# Substitutions in an antibody Fv against ribonuclease VapC

The site on ribonuclease VapC from Actinomycetes poses a problem of mixed chemistry. Its helices and loops place aromatic and aliphatic side chains close to acids and arginines, so a binder must cover nonpolar surface without stranding charges away from water.

Target: MIVDTSAVIAILFFEPEADEFFDHLASERAVMSAASYVECSVVTDRATTDRFRRPVNPSDLRAYTRRAVDRIVTDLDILISPVTREQADLARTAHRLYGAGSGSPARLNFGDCFSYALAKDTDQPLLYKGTDFDHTDVRIFRR

Starting Fv: VH: QVQLVQSGAEVKKPGSSVKVSCKASGGTFDDLSISWVRQAPGQGLEWMGGIRFFFLITNYAQKFQGRVTITADESSAYMELSSLRSEDTAVYYCATNEDFALSRNFDYWGQGTLVTVSS VL: DIQMTQSPSTLSASVGDRVTITCRASQNASNRVAWYQQKPGKAPNLLIYKISSLGTGVPSRFSGSGSGTEFTLTISSLQPDDLATYYCQQNRQNPTFGQGTKVEVK

Modelled complex:
């Protein structure tokens, strides 16, 4: 299966979906786009302390979350796949069809387009949080 | 090497509470998850609950929900079990894994704390 | 909760024997299965995690296998130091342990 940034972030921050996503990723071989892996750091570098039950300083939070992302990837044996020319073309098409300003209810952002592209290029289902990809033609991972 | 050192044995009356401590020796709990596992005499292992140290997020086994409270400070975790019964007589272990290690294995264990509940 | 059922409860074997302990999960445990060794008066010690990965410092005579709901710990050639009680554990959900298997000398 292909895993989007949103699923990894849900695990990292113990969101309601975390146990379900963990279970799926533990049972099958998972692949993540290198662009989605970078997006993990973009999201965690912007994380604020008001998401936590105790105060932490921002520097400690960023250090912890970077280690956590890498441990999640390693522990679940997630393969990081480089972005190919073909995937970049698929991501450009995804943005035109489903991106912001397209008129689609999907409203895929920059990072979403690479998760879409990898899923289409490999013909594999996509694991993600939320509803954005529900309105696209990508196969979605169902339990 | 982090070593886990637990508080000493306790004898308690039914209906009272016990608080067992678990201290990291040679380090802190910054990147650790601490779990409490008990073993009644001649019996198997039973997970009670745990705390993710960095976030102070607790998770409890359904059987102990409402009776167990797990807390932590910078270098110690604490387990408090209330409304004690004779069936709560056991050795109580603290055990750890990396806080974000998703395998949830118990790599390091404390020496155990015997709690005896008798009238 | 996922329940873990071990068999046998007690196993008698001679030094040098191949020993096999089985653990059955009440539902799919995925690859989230570990094995622990406990000697009398001691805390448990991690042997195997993720079904088949050896814990730190664990001798290669220990191995794990299985999938889904059925898992096996094997000791290829029993040594005197291996006389202990063995527990399987699932951690796909909140951890649960098997009842234990006591390995004794025949």
């Amino acid at each position: 299966m292909i895993v989007d940034t949103s699923a990894v972030i849900a695990i990292l921050f113990f969101e309601p979906e975390a146990d379900e996503f963990f279970d799926h990723l533990a049972s099958e071989r998972a692949v993540m786009s290198a662009a989605s892996y970078v997006e993990c750091s973009v999201v965690t570098d912007r994380a604020t302390t008001d998401r936590f039950r105790r105060p932490v300083n921002p520097s400690d939070l960023r250090a912890y979350t970077r280690r956590a992302v890498d441990r999640i990837v390693t522990d679940l044996d997630i393969l990081i796949s480089p972005v190919t020319r073909e995937q970049a073309d698929l991501a450009r098409t995804a943005h035109r069809l489903y991106g912001a300003g397209s008129g689609s209810p999907a409203r895929l952002n920059f990072g979403d387009c690479f998760s879409y592209a990898l899923a289409k290029d490999t013909d594999q289902p996509l694991l993600y949080k939320g509803t954005d990809f529900d309105h696209t033609d990508v196969r979605i991972f169902r339990r | 090497q982090v070593q886990l050192v637990q508080s000493g044995a306790e004898v308690k009356k039914p209906g009272s509470s016990v608080k067992v401590s678990c201290k990291a020796s040679g380090g802190t709990f910054d990147d650790l998850s601490i779990s409490w596992v008990r073993q009644a005499p001649g019996q198997g292992l039973e997970w009670m609950g745990g705390i993710r140290f960095f976030f102070l997020i607790t998770n409890y086994a359904q059987k102990f929900q409402g009776r167990v409270t797990i807390t932590a400070d910078e270098s110690s975790a604490y387990m408090e079990l209330s409304s004690l019964r004779s069936e709560d007589t056991a050795v109580y272990y603290c055990a750890t894994n990396e806080d974000f290690a998703l395998s949830r294995n118990f790599d390091y264990w404390g020496q155990g704390t015997l709690v005896t509940v008798s009238s | 909760d996922i329940q873990m059922t071990q068999s046998p409860s007690t196993l008698s074997a001679s030094v040098g024997d191949r020993v096999t302990i089985t653990c059955r999960a009440s539902q799919n445990a995925s690859n989230r299965v570990a094995w622990y060794q406990q000697k009398p008066g001691k805390a448990p010690n991690l042997l195997i995690y993720k079904i088949s990965s050896l814990g730190t410092g664990v001798p290669s005579r220990f191995s794990g296998s299985g999938s889904g709901t059925e898992f096996t710990l094997t000791i290829s050639s029993l040594q005197p130091d291996d006389l202990a009680t063995y527990y399987c554990q699932q951690n796909r959900q909140n951890p649960t342990f098997g009842q234990g298997t006591k390995v004794e000398v025949k």

All structures and outcomes here come from computation, not from experiment. Numbering is sequential along each chain and follows no antibody scheme. Binder residues always carry VH or VL, and unprefixed residues belong to the target. Each variant is built on, and compared with, the best design so far, called the template.

## VH F55->Y and VH L56->N

In CDR-H2, VH F55 rests against F14, F52 and Y64, while VH L56 leans on R54. Making both more polar leaves predicted binding basically where it was, and the template stays.

The tyrosine keeps those aromatic partners, adds F13 and hydrogen-bonds to the L12 backbone, while the asparagine meets R53. The new bond may only repay the cost of taking polar groups out of water.

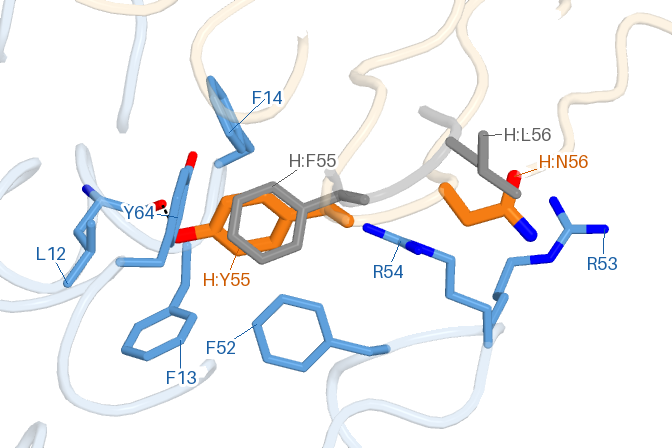
VH F55->Y and VH L56->N near L12, F14, R53 and Y64, with old side chains gray, new ones orange and target residues blue. Only one of the repeated predictions is pictured each time, with dashes for its possible hydrogen bonds; the text counts only contacts that most of the models share.

## VH F54->Y

VH F54 lies against V56, L61 and Y64 and makes a backbone hydrogen bond to R54. The computed verdict on adding a hydroxyl is detrimental.

No reliable pose emerges, but a polar tip plausibly suits this nonpolar patch poorly.

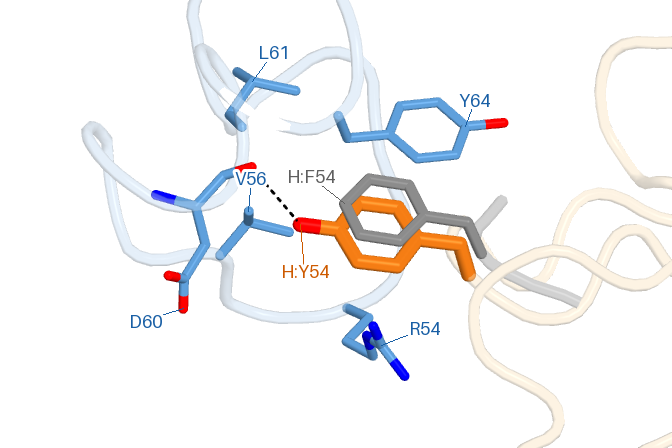
VH F54->Y beside V56, L61 and Y64.

## VH R52->Y, VH L56->Q and VL R32->I

VH R52 touches F14, VH L56 touches R54, and VL R32 lies across F22 and A26 while forming a salt bridge with D75. The variant is predicted to engage the target far less strongly than the template does.

Its placement is uncertain. Isoleucine cannot pair with D75, which may matter, but the three effects cannot be separated.

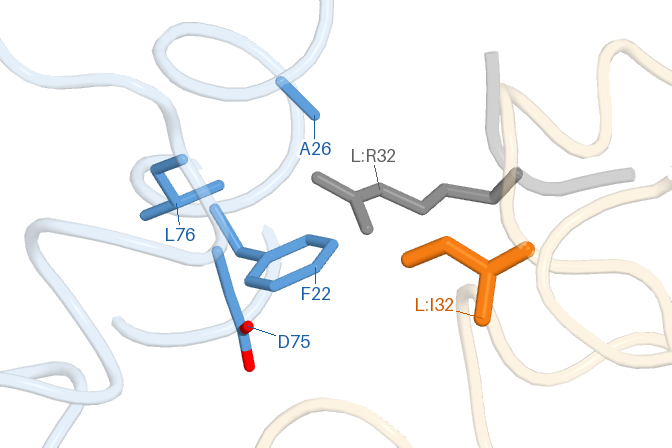
VL R32->I beside F22, A26 and D75.

## VH F55->E

Glutamate replaces the ring that sits among F14, F52 and Y64. Per the model, this substitution probably impairs recognition severely.

The complex has no dependable geometry. A likely cause is the cost of burying a carboxylate among aromatic rings.

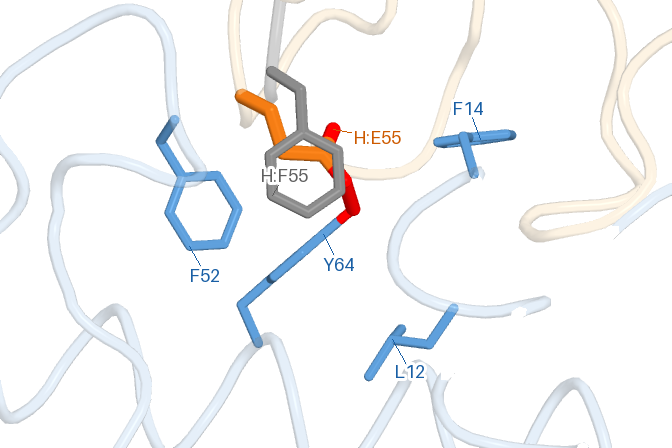
VH F55->E among L12, F14, F52 and Y64.

## VH F100->H

In CDR-H3, VH F100 covers a helical stretch formed by Y64, R67, A68 and R71. Histidine pushes predicted binding downward.

The new contacts cannot be assigned with confidence. The smaller, more polar ring presumably makes a poorer partner for A68 and the hydrocarbon stems of the arginines.

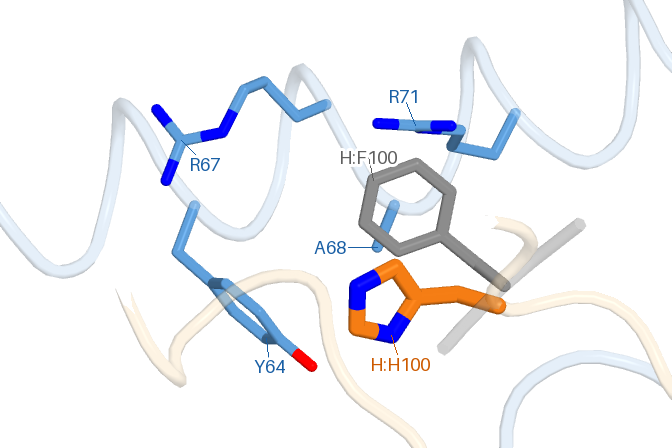
VH F100->H beside Y64, R67, A68 and R71.

## VL R92->Q

VL R92, in CDR-L3, lies against D23 and forms a salt bridge with it. The glutamine variant is computed to be detrimental.

Although the pose is unresolved, the loss of charge pairing is a reasonable explanation, since a neutral amide offers an acid only hydrogen bonds.

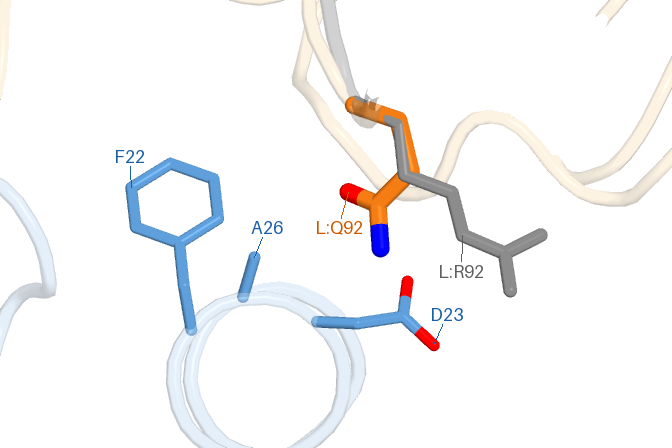
VL R92->Q near F22, D23 and A26, with the variant laid onto the template's pose.

## VH D31->Y

VH D31, in CDR-H1, forms a salt bridge with R67. With tyrosine here, the binder is expected to engage less strongly than the template, which is still the starting Fv.

No trustworthy structure results. Tyrosine can stack on arginine, but here that apparently does not make up for the missing negative charge.

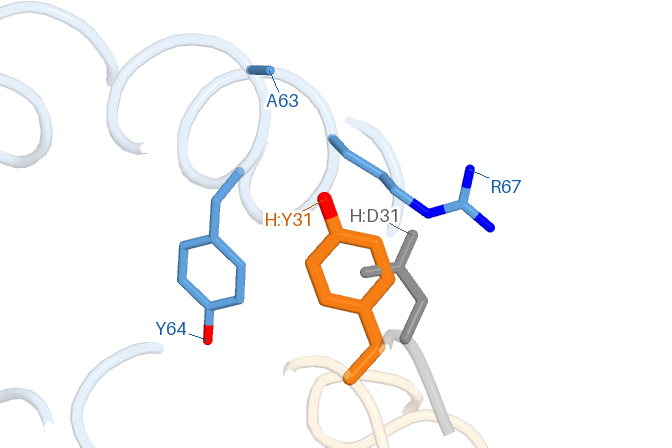
VH D31->Y beside A63, Y64 and R67.

## VH A101->V and VL Q93->R

VH A101 in CDR-H3 only grazes R71 and D75, and VL Q93 in CDR-L3 has no lasting partner. Per the model, the pair probably enhances recognition, and this variant becomes the template.

Valine reaches F22, I72 and D75, while arginine lies against D19 and forms a salt bridge with D23. The pose also shifts: VH F55 trades F14 for T48, VH I57 gains F13, and VH F54 and VH L56 lose their links to R54. Fuller nonpolar packing and better charge pairing may both contribute, though neither is isolated.

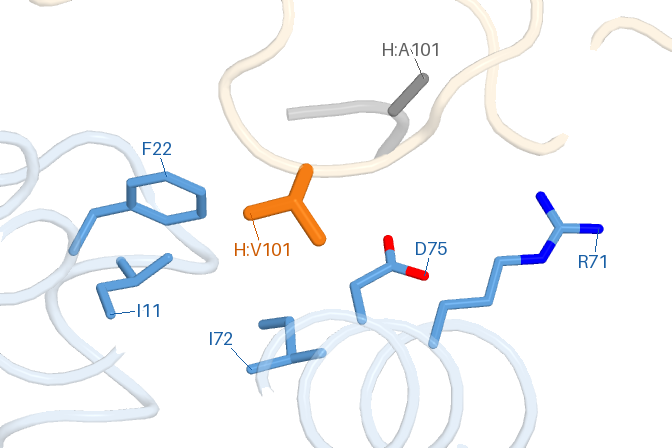
VH A101->V near F22, I72 and D75, with the old binder laid onto the new pose.

## VH F55->R

VH F55 now nestles among L12, F13, T48, F52 and Y64. Arginine drives modelled binding down, so the template stays.

The new side chain touches F14 and F52 but brings its charge close to R51, and VH I57 loses F13. Repulsion and poorer nonpolar packing are the likely costs.

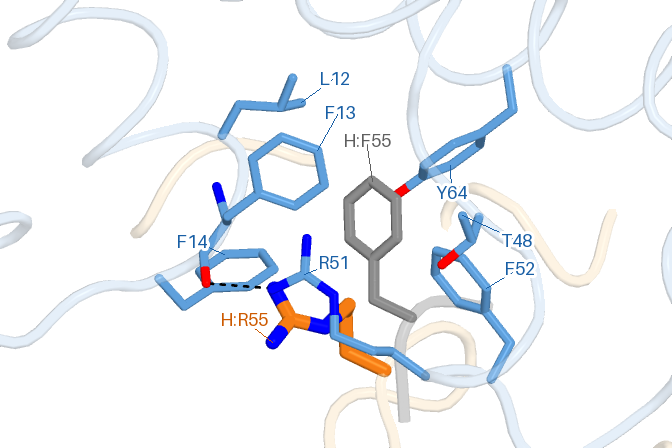
VH F55->R near F13, F14, R51 and F52.

## VH D30->N, VH L56->D and VH N105->I

VH D30 in CDR-H1 touches Y64 and forms a salt bridge with R67. VH L56 now merely brushes F52, and VH N105 in CDR-H3 makes no stable contact. The computed verdict is beneficial, and all three substitutions enter the template.

VH N30 gives up the salt bridge and only skims Y64, VH D56 gains a salt bridge with R54, and VH I105 still lacks a steady partner. The new ion pair may outweigh the lost one, but the result belongs to the group.

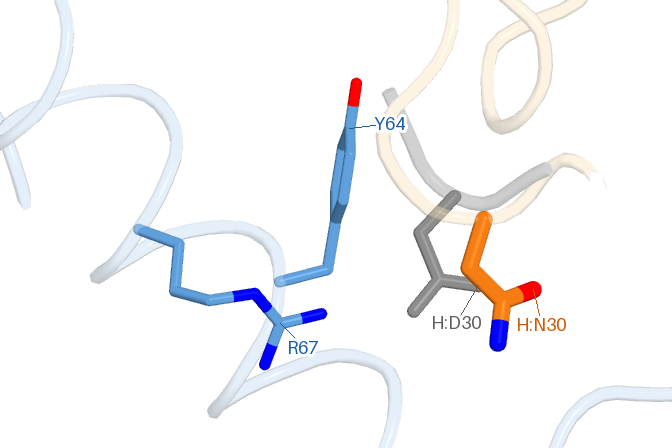
VH D30->N beside Y64 and R67.

## VH F55->L

In this template, VH F55 contacts F13, T44, T48 and Y64. The leucine variant is predicted to engage the target more strongly and becomes the template.

Leucine retains only F13 and Y64, and VH R52 loses F14, so the contacts do not explain the gain. Perhaps a smaller side chain that is still nonpolar fits with less strain.

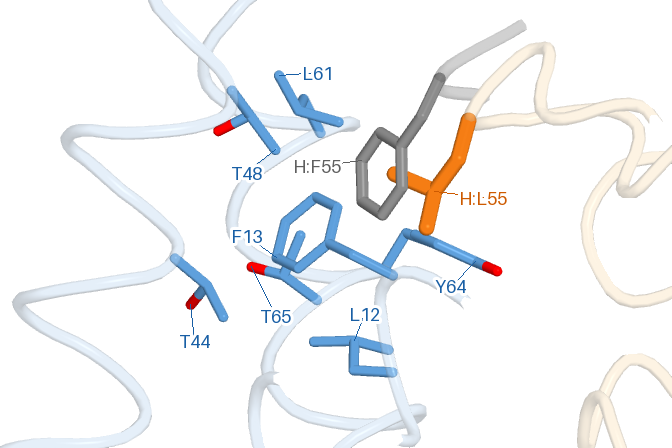
VH F55->L among F13, T44, T48 and Y64.

## VH I57->S and VH F100->A

VH I57 in CDR-H2 rests on F13 and R51, and VH F100 now rests on R71. Per the model, shrinking both probably impairs recognition, and neither substitution is kept.

Serine touches F13 and F14, while alanine scarcely reaches R71. VH R52 regains F14 and VH V101 picks up R71, apparently too little to offset the nonpolar bulk removed. Either substitution could be responsible.

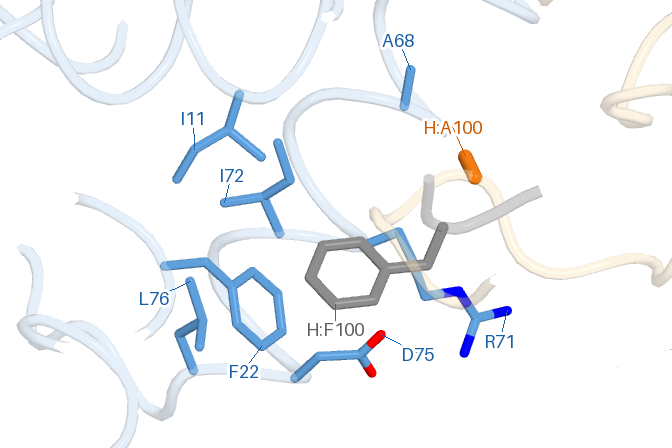
VH F100->A near A68, R71 and I72.

## VH F54->M

VH F54 sits against V56, D60, L61 and Y64. Methionine pushes predicted binding upward and is carried forward.

It keeps V56, L61 and Y64 without touching D60, and neighbouring VH F53 gains V56. A flexible nonpolar chain may follow this surface better than a rigid ring.

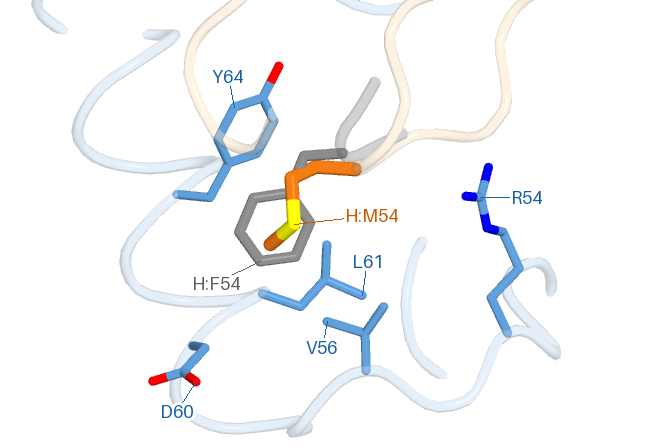
VH F54->M beside V56, D60, L61 and Y64.

## VL S30->A

VL S30 in CDR-L1 hydrogen-bonds to the A26 backbone in the starting Fv but has no regular partner in the template. The computed verdict on alanine is inconsequential, and serine stays.

Alanine likewise finds no partner, which probably explains the indifference. VH L102 loses I11 at no evident cost.

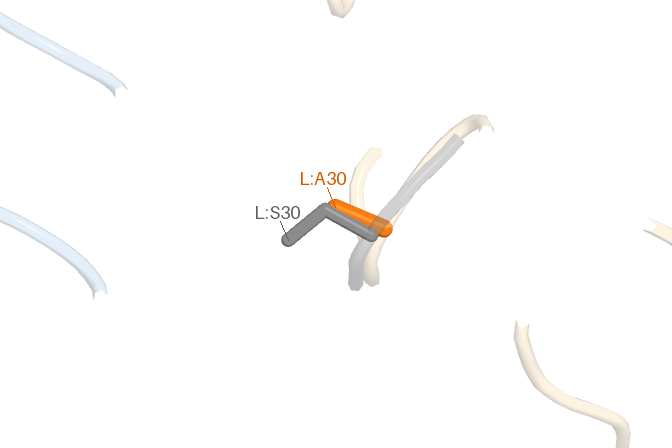
VL S30->A, with no target residue near enough to be drawn.

## The resulting design

The best design overall carries VH D30->N, VH F54->M, VH F55->L, VH L56->D, VH A101->V, VH N105->I and VL Q93->R. It is predicted to bind far better than the starting Fv, and its interface is modelled with confidence.

Final Fv: VH: QVQLVQSGAEVKKPGSSVKVSCKASGGTFNDLSISWVRQAPGQGLEWMGGIRFMLDITNYAQKFQGRVTITADESSAYMELSSLRSEDTAVYYCATNEDFVLSRIFDYWGQGTLVTVSS VL: DIQMTQSPSTLSASVGDRVTITCRASQNASNRVAWYQQKPGKAPNLLIYKISSLGTGVPSRFSGSGSGTEFTLTISSLQPDDLATYYCQQNRRNPTFGQGTKVEVK

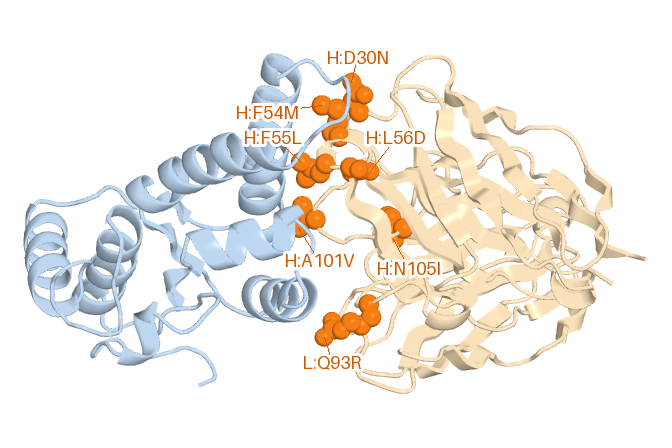
The whole final complex, with the target pale blue, the binder pale orange and side chains that differ from the start as orange spheres.

## What the target asks of a binder

The predictions favor a nonpolar centre. Methionine at VH 54 covers V56, L61 and Y64, and leucine at VH 55 covers L12, F13 and Y64, each outperforming phenylalanine. In CDR-H3, they favor retaining VH F100 against Y64 and A68. Beside it, VH V101 meets I72 and VH L102 meets I11, F14 and F22, although neither is tested alone.

Around this centre, the predictions favor complementary charges: VH D31 opposite R67, VL R92 and VL R93 opposite D23, and VH R104 opposite D19. Single substitutions support VH D31 and VL R92 most directly. An acid at VH 56 may also help, although in the final model it touches R54 without a salt bridge.

The changes to avoid, by these predictions, are a charge of either sign at VH 55, a more polar ring at VH 54 or VH 100, shrinking VH 57 and VH 100 together, and removing the charge at VH 31 or VL 92.